Shaping a minibinder against Mas1a

A tyrosine on a helix of Mas1a, an Mce-associated protein from an unclassified Dietzia, offers a binder two kinds of chemistry: a ring for nonpolar side chains to lean against and a hydroxyl for hydrogen bonding. Our starting minibinder, 71 residues long, touches both.

Target sequence: QRQLVEVRSDHREDELRRSAAEDATRLVVQLASYDHADVDANIEAVVAESTPEFADRYREVSEGLRELLANGQGTSTGTVTHAGVQSVDTERAVVLVFLDQEITNVTVPEGRVDASRMVVTLVRGGNRWLLDSAELA

Starting binder: SDDEEKKKLRNIALIIAGARLPPLNMIDDDDDLEKNPFFKKLVKILSKILKVPEEEVKKMLKEAKKKIPPQ

In silico complex, binder last:
């Protein structure tokens, strides 16, 4: 039946699109949420849902900056205000994410909110999305 | 590819530096930015991680600063 095939295809694409937006949102919040007193919590949260290649690079940069991060005494809390799926299929998704971060550190102990935009690329791993790249837009 | 891996490192470095270190976007004058002690340390460390000259890192950070507008 033509209508049944179209409904199944629409349902599959809708599920992929919805899950990509949900996973990108969660991953961006993890990327943007950080406490200098527990750098490993951020690293573990991000790498748990990343491709091996992204996870390795994320660890590498985070380890290289560990002492500078500790000295900056930074915290941040990320909130995603909007997310838009630019493209999605069974293997890959590209999601544009609008992010607010509430940040404190040695130079802004009173805190401030920074607005930014990220483009994240997710790849399908089993039945979930894995973070493969993230870029400030 | 090797270029894509370098791009991933660069993008991760900018995400971390943009939000977790003393804010680069609070210093508008590039000459004053280059005198800042956190900026100097960041440039040195990223030069080692990214395996590029410090001048290239400075350029990268100044360009990224434009993507993080003040509140």
């Amino acid at each position: 039946q033509r209508q049944l095939v179209e409904v199944r295809s629409d349902h599959r694409e809708d599920e992929l699109r919805r899950s990509a937006a949900e996973d990108a949102t969660r991953l961006v919040v993890q990327l943007a949420s950080y406490d200098h007193a527990d750098v490993d919590a951020n690293i573990e949260a991000v790498v748990a849902e990343s491709t091996p290649e992204f996870a390795d690079r994320y660890r590498e940069v985070s380890e290289g900056l560990r002492e500078l991060l500790a000295n900056g005494q930074g915290t941040s809390t990320g909130t995603v205000t909007h997310a838009g799926v630019q493209s999605v299929d069974t293997e890959r998704a590209v999601v544009l994410v609008f992010l607010d971060q509430e940040i404190t550190n040695v130079t802004v102990p009173e805190g401030r909110v920074d607005a930014s935009r990220m483009v994240v690329t997710l790849v399908r791993g089993g039945n979930r999305w894995l973070l493969d790249s993230a870029e400030l837009a | 590819s090797d270029d894509e891996e370098k791009k991933k490192l660069r993008n991760i470095a900018l995400i971390i530096a943009g939000a977790r270190l003393p804010p680069l976007n609070m210093i508008d004058d590039d000459d004053d930015l280059e005198k800042n002690p956190f900026f100097k340390k960041l440039v040195k460390i990223l030069s080692k991680i990214l395996k590029v000259p410090e001048e290239e890192v400075k350029k990268m950070l100044k360009e990224a600063k434009k993507k993080i507008p003040p509140q």

That tyrosine is the target's Tyr58. The binder's first helix runs past it, its third helix rests against the target's Leu65 and Leu68, and its tail reaches the strand around the target's Asp114. All structures here are computed, so every effect on binding is a prediction rather than a measurement. Each candidate adds mutations to the running best, initially the starting binder.

The first candidate changes lysine 7 to glutamate and leucine 21 to lysine, and is predicted to weaken binding greatly. The binder's Lys7 only grazes the target, while Leu21, in the loop after the first helix, meets the target's Leu68 and Leu69. A charge probably suits those leucines poorly, though no reliable pose emerges to show it.

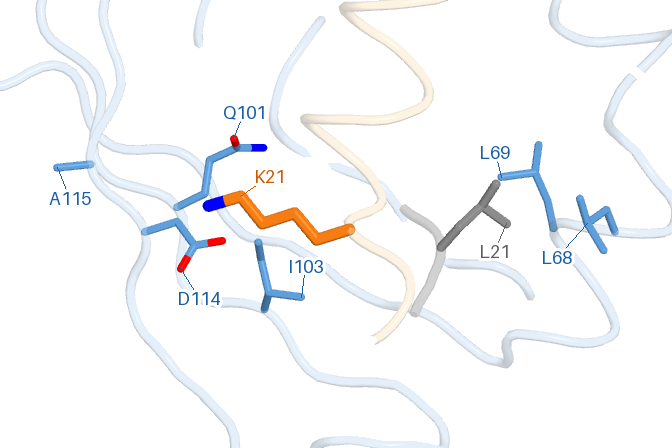
Leucine 21 to lysine, overlaid on the earlier pose, with the old side chain gray, the new one orange and target residues, including Leu68 and Leu69, blue. Each close-up shows one of several predicted models, with close polar atoms joined by dashes; the discussion ignores those that don't recur across predictions.

Together, leucine 9 to alanine, isoleucine 12 to glutamate and leucine 21 to methionine are predicted to weaken binding sharply. The binder's Ile12 nestles among the target's Phe54, Arg57, Tyr58 and Val61, whereas glutamate keeps only Phe54. Charge in this largely nonpolar spot is a plausible cause, but the binder's Ala9 and Met21 also lose contact.

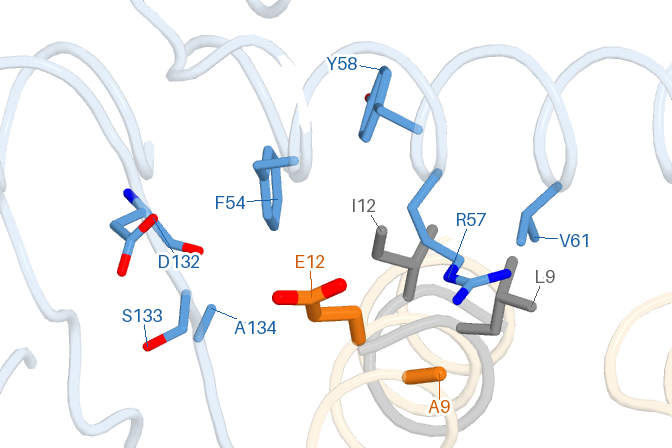
Isoleucine 12 to glutamate and leucine 9 to alanine, near the target's Phe54, Arg57 and Tyr58.

Much weaker binding is predicted for isoleucine 15 to valine with isoleucine 49 to alanine. Valine still reaches the target's Met118 and Ala134, while alanine, on the third helix, keeps the target's Val61 but loses Gly64. The binder's Ile12 and Ile16 shed contacts too, suggesting that smaller side chains loosen the wider fit.

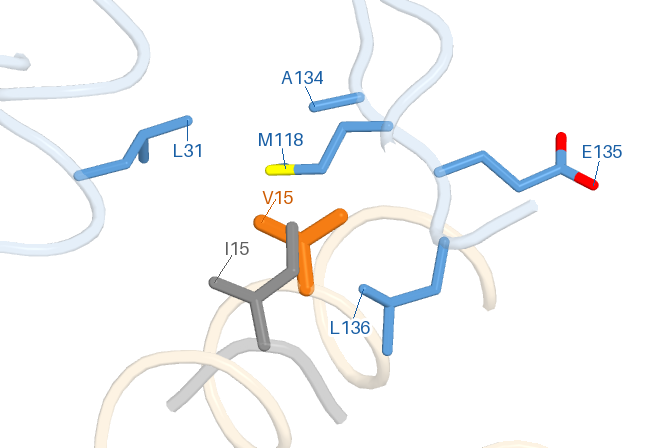
Isoleucine 15 to valine, beside the target's Met118 and Ala134.

Changing alanine 13 to methionine and lysine 67 to methionine is predicted to weaken binding substantially. Position 13 only brushes the target's Val61 either way. The likelier cost is on the fourth helix, where Lys67 touches the target's Leu136 and Ala137 and hydrogen-bonds to the Leu136 backbone. Methionine finds no lasting contact there.

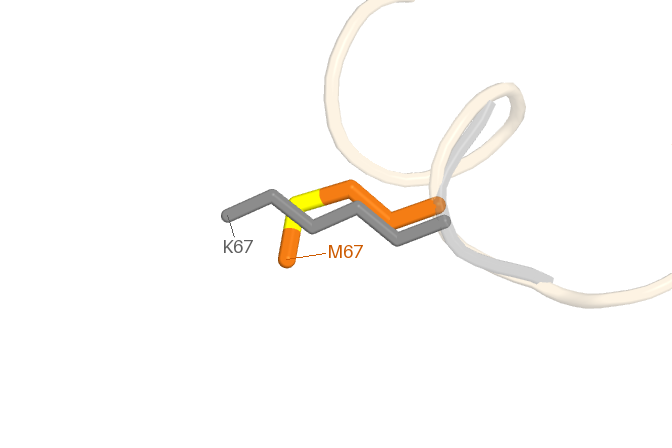
Lysine 67 to methionine, with the old binder overlaid on the new pose and no target residue near enough to draw.

Alanine 13 to leucine, isoleucine 16 to glutamate and leucine 42 to alanine are jointly predicted to weaken binding severely. The binder's Ile16 normally lies against the target's Tyr58, Val61, Leu65 and Leu69, and its Leu42 against Leu65 and Leu68. Burying a carboxylate while removing nonpolar bulk could be costly, but the new pose is too uncertain to interpret.

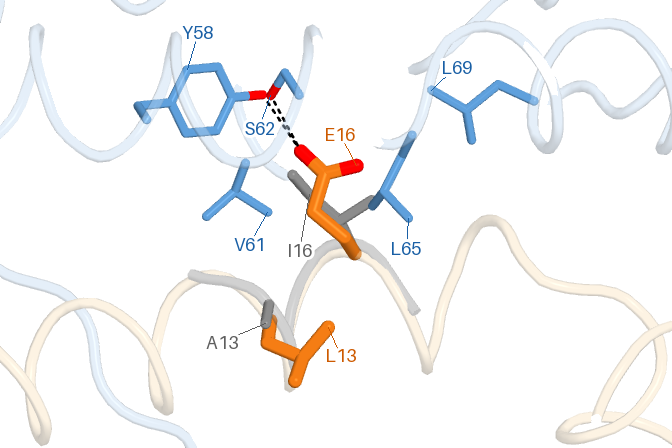
Isoleucine 16 to glutamate and alanine 13 to leucine, near the target's Tyr58, Val61 and Leu65.

A candidate combining glutamate 5 to alanine, isoleucine 15 to tryptophan and phenylalanine 38 to serine is predicted to weaken binding. Tryptophan newly reaches the target's Leu31, Ala32 and Leu136. However, alanine gives up a salt bridge to the target's Arg57, and serine loses most of phenylalanine's contacts, so the tryptophan's own effect is unknown.

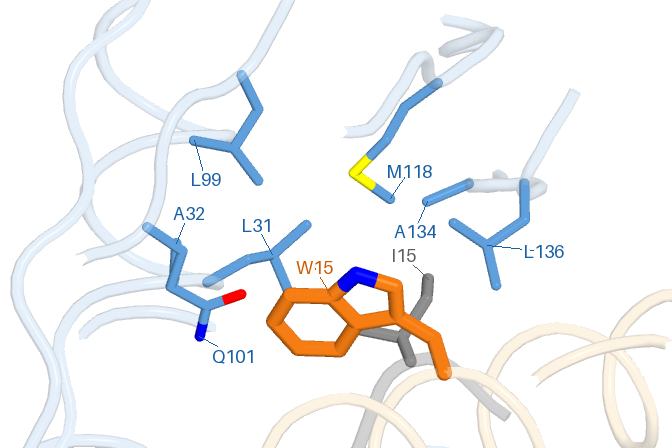
Isoleucine 15 to tryptophan, among the target's Leu31, Ala32, Met118 and Leu136.

Pairing isoleucine 16 to alanine with arginine 20 to phenylalanine is predicted to weaken binding. The binder's Arg20 hydrogen-bonds to the target's Asn42, Tyr58 and Leu31 backbone. Phenylalanine preserves contact with the target's Tyr34 and Leu69, but its ring cannot supply those bonds, and the binder's Ala16 scarcely reaches the surface.

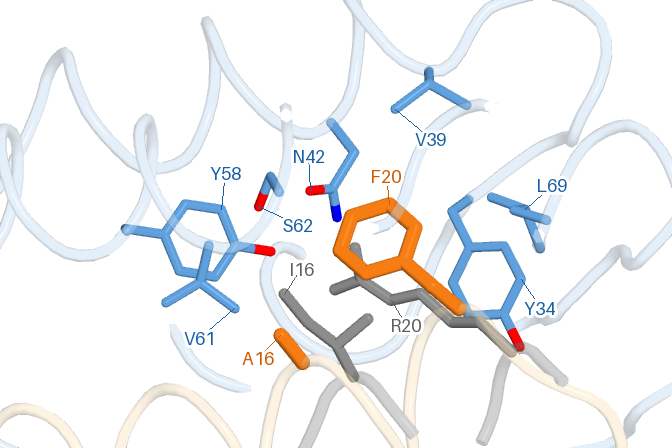
Arginine 20 to phenylalanine and isoleucine 16 to alanine, near the target's Tyr34, Asn42 and Tyr58.

Changing glutamate 5 to aspartate and phenylalanine 38 to leucine is predicted to strengthen binding. Aspartate keeps the salt bridge to the target's Arg57 and also rests against that residue, while the binder's Leu9 picks up the target's Glu60. Leucine at 38, on the third helix, loses phenylalanine's contacts, so the interface only partly explains the gain. Both mutations enter the running best.

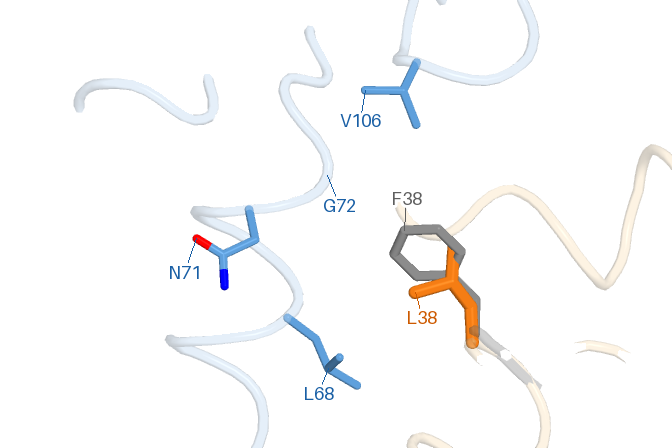
Phenylalanine 38 to leucine, with the target's Leu68, Asn71, Gly72 and Val106.

With asparagine 11 to proline and arginine 20 to methionine, predicted binding becomes far weaker. Methionine stays against the target's Tyr34 and Leu69 but drops the hydrogen bonds to Asn42 and Tyr58. Proline still touches the target's Glu135 yet may distort the first helix, whose Lys8 loses its hold on the target's Asp132.

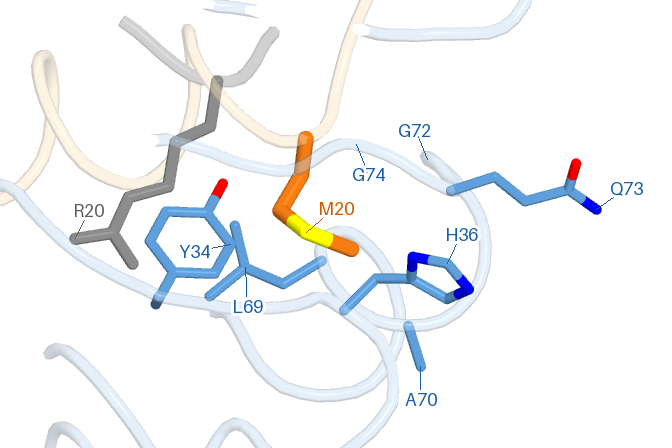
Arginine 20 to methionine, near the target's Tyr34 and Leu69, with the old binder overlaid on the new pose.

Isoleucine 12 to tyrosine, alanine 13 to valine and asparagine 25 to serine are predicted to weaken binding greatly. Of isoleucine's target partners, tyrosine retains only Arg57, and the binder shifts, perhaps because the ring is too bulky. Valine makes no stable contact, and serine, in the loop, loses hydrogen bonds to the target's Arg112 and Asp114.

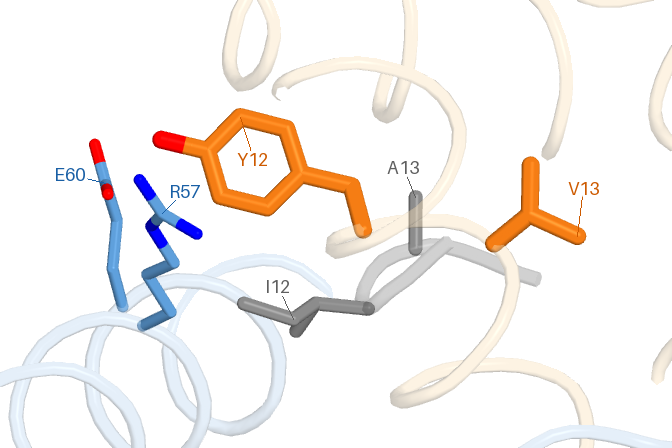
Isoleucine 12 to tyrosine and alanine 13 to valine, near the target's Arg57 and Glu60, with the old binder overlaid on the new pose.

Combining isoleucine 16 to alanine with arginine 20 to alanine is predicted to weaken binding sharply. The alanines touch the target's Val61 and Leu68, respectively, but neither engages Tyr58. Methyl groups seem too short to replace isoleucine's nonpolar coverage, and they cannot make arginine's hydrogen bonds.

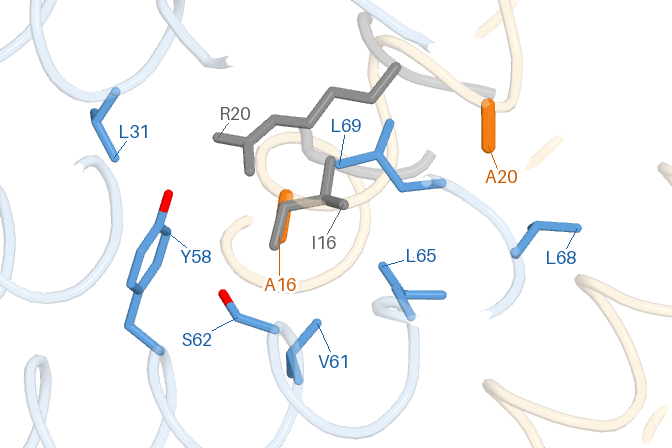
Arginine 20 to alanine and isoleucine 16 to alanine, near the target's Tyr58, Val61 and Leu68.

For isoleucine 12 to valine with leucine 42 to asparagine, the prediction is much weaker binding. Both positions keep their target partners, so their contacts do not explain it. A polar amide beside the target's Leu68 may be unfavorable, and the binder's Lys8 loses its hydrogen bond to the target's Asp132 backbone.

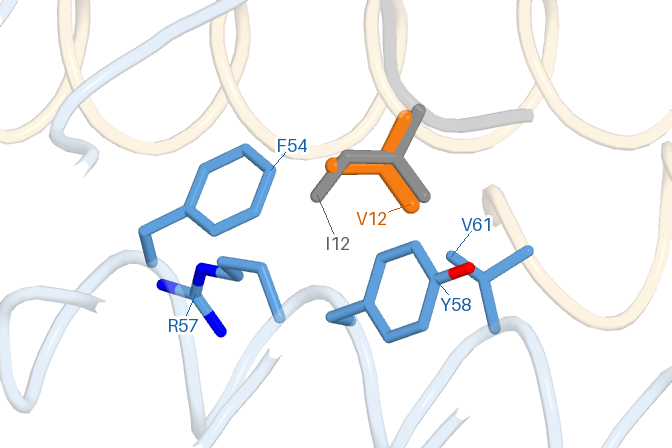
Isoleucine 12 to valine, among the target's Phe54, Arg57, Tyr58 and Val61.

Leucine 9 to aspartate, isoleucine 45 to phenylalanine and lysine 67 to phenylalanine are predicted to weaken binding severely. No dependable pose results, leaving only the old contacts as clues. Aspartate might be repelled by the target's Glu60, and a ring at 45 might crowd the target's Leu65 and Leu68.

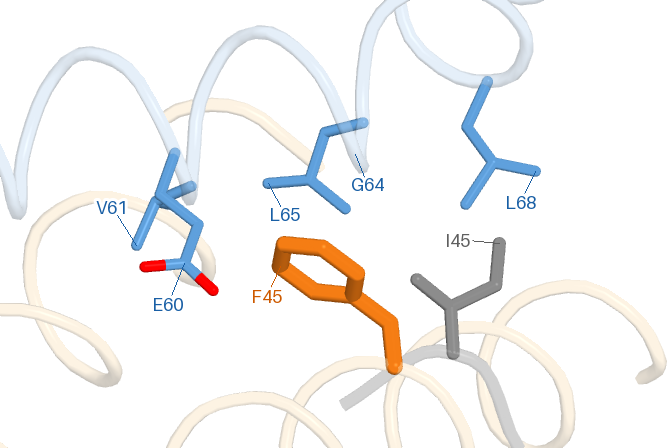
Isoleucine 45 to phenylalanine, near the target's Leu65 and Leu68.

Together, alanine 19 to phenylalanine, methionine 26 to glycine and proline 69 to arginine are predicted to strengthen binding. Where alanine hardly reaches the target, phenylalanine extends from the first helix to the target's Ala32, Leu99, Gln101, Met118 and Leu136. In the tail, Arg69 forms a backbone hydrogen bond with the target's Ala115, while glycine loosens the loop's contact with the target's Thr107 and Val108. Filling a mostly nonpolar pocket plausibly helps, though no mutation is tested alone. All three carry forward.

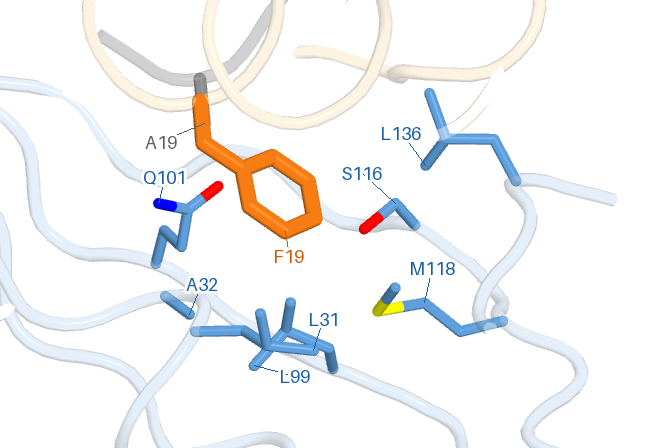
Alanine 19 to phenylalanine, among the target's Ala32, Leu99, Gln101, Met118 and Leu136.

Stronger binding is predicted for arginine 20 to lysine with asparagine 25 to glutamine. Lysine loses the bond to the target's Leu31 but keeps those to Asn42 and Tyr58, along with contact to Tyr34 and Leu69, so a long chain with a donor tip seems sufficient. Glutamine retains the target's Ile103 and Asn105, and its backbone bond moves from Arg112 to Thr107. This candidate becomes the running best.

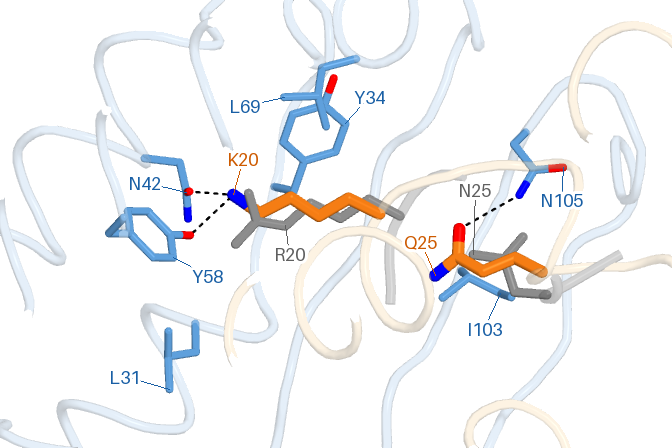
Arginine 20 to lysine and asparagine 25 to glutamine, near the target's Asn42, Tyr58, Ile103 and Asn105.

Phenylalanine 19 to tyrosine with leucine 21 to alanine is predicted to leave binding about the same. Tyrosine keeps the pocket contacts and adds a hydrogen bond to the target's Ser116, while alanine largely lets go of the target's Leu65, Leu68 and Leu69. A gain and a loss may cancel. Neither mutation is kept.

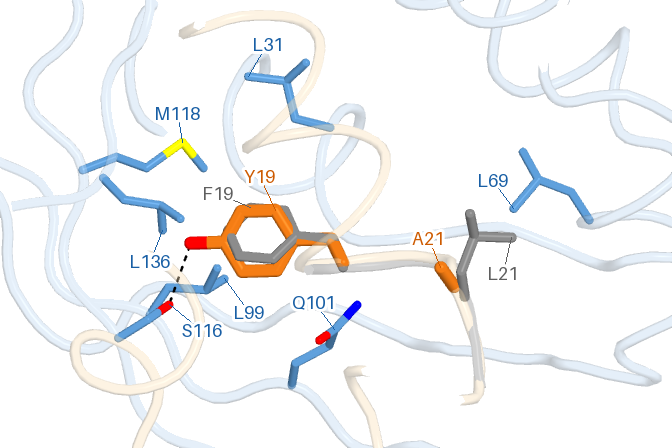
Phenylalanine 19 to tyrosine and leucine 21 to alanine, near the target's Leu69, Gln101 and Ser116.

A candidate carrying lysine 8 to leucine, isoleucine 15 to lysine and lysine 41 to arginine is predicted to weaken binding greatly. Arginine preserves a salt bridge to the target's Glu67, making the other mutations likelier causes. Leucine forfeits the bridge to the target's Asp132, and lysine at 15 brings charge against the target's nonpolar Met118 and Ala134.

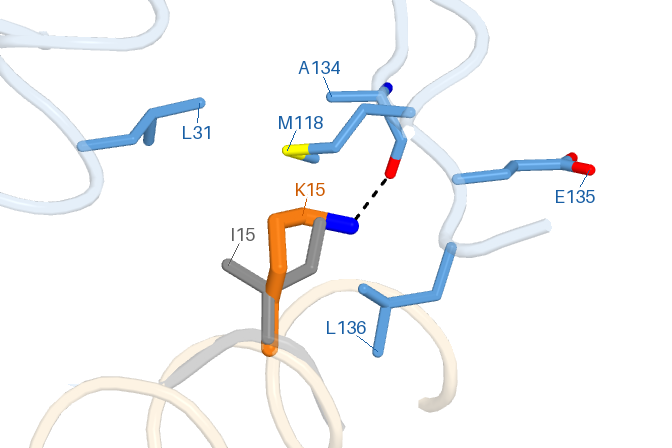
Isoleucine 15 to lysine, beside the target's Met118 and Ala134.

Changing phenylalanine 19 to proline and lysine 20 to phenylalanine is predicted to weaken binding. Proline leaves the pocket for the target's Tyr34 and Ile103. The new ring meets the target's Leu68 and Leu69 without lysine's hydrogen bonds, apparently displacing the binder's Leu21.

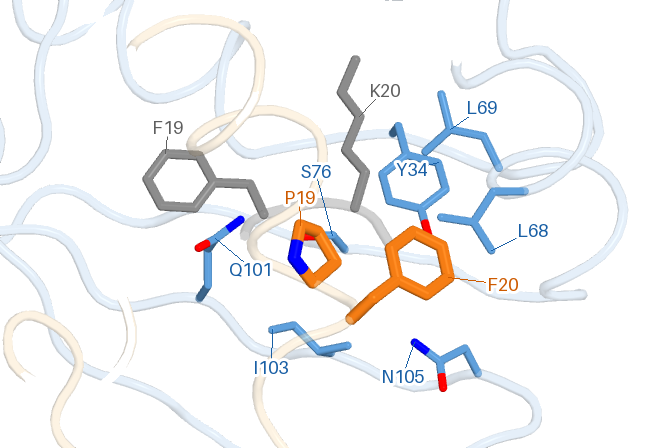
Phenylalanine 19 to proline and lysine 20 to phenylalanine, near the target's Tyr34, Leu68, Leu69 and Ile103.

Aspartate 5 to glutamate, phenylalanine 19 to isoleucine and lysine 20 to isoleucine are predicted to weaken binding. Position 5 now has no persistent contact in either form. The cost more likely comes from position 19 falling short of the target's Leu99, Met118 and Leu136, and position 20 losing its bonds to the target's Asn42 and Tyr58.

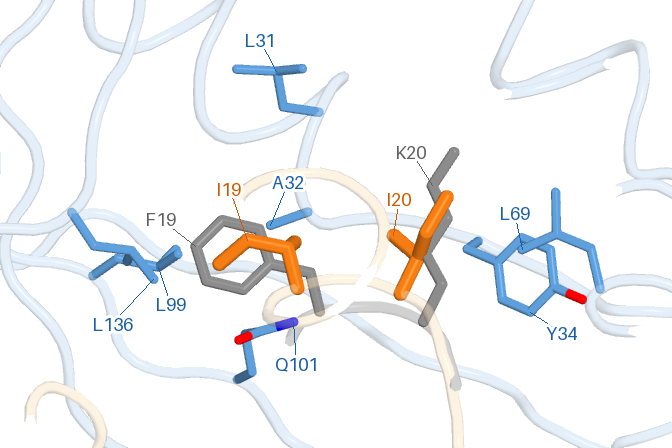
Phenylalanine 19 to isoleucine and lysine 20 to isoleucine, near the target's Ala32, Tyr34 and Gln101.

The best design overall carries Asp5, Phe19, Lys20, Gln25, Gly26, Leu38 and Arg69, and is predicted to bind far more strongly than the starting binder.

Final binder: SDDEDKKKLRNIALIIAGFKLPPLQGIDDDDDLEKNPLFKKLVKILSKILKVPEEEVKKMLKEAKKKIRPQ

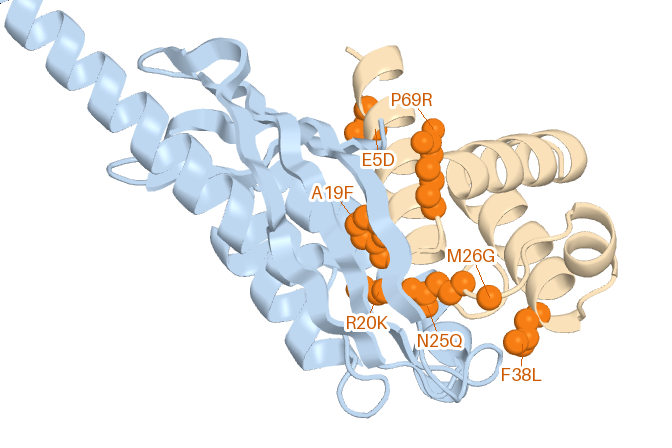
The final complex, with the target pale blue, the binder pale orange and side chains that differ from the start as orange spheres.

Against Mas1a, the predictions favor a first helix with a well-fitted nonpolar face: isoleucines at 12 and 16 by the target's Tyr58 and Val61, another at 15 by Met118, and an aromatic ring at 19 reaching Leu99 and Leu136. Binder position 20 does best with lysine or arginine, which can hydrogen-bond to the target's Asn42 and Tyr58.

Around that core, the favored designs keep aliphatic side chains at 21, 42, 45 and 49 along the target helix bearing Leu65 and Leu68. They also have lysine at 8 for the target's Asp132, an amide at 25 for its Asn105, lysine at 67 beside its Leu136, and a tail backbone bonded to its Val113 and Ala115. Because mutations come in groups, the cautions are inferences: avoid charge on the nonpolar face, smaller replacements for its isoleucines, a bulky ring at 12, proline in the first helix, and a purely nonpolar side chain at 20.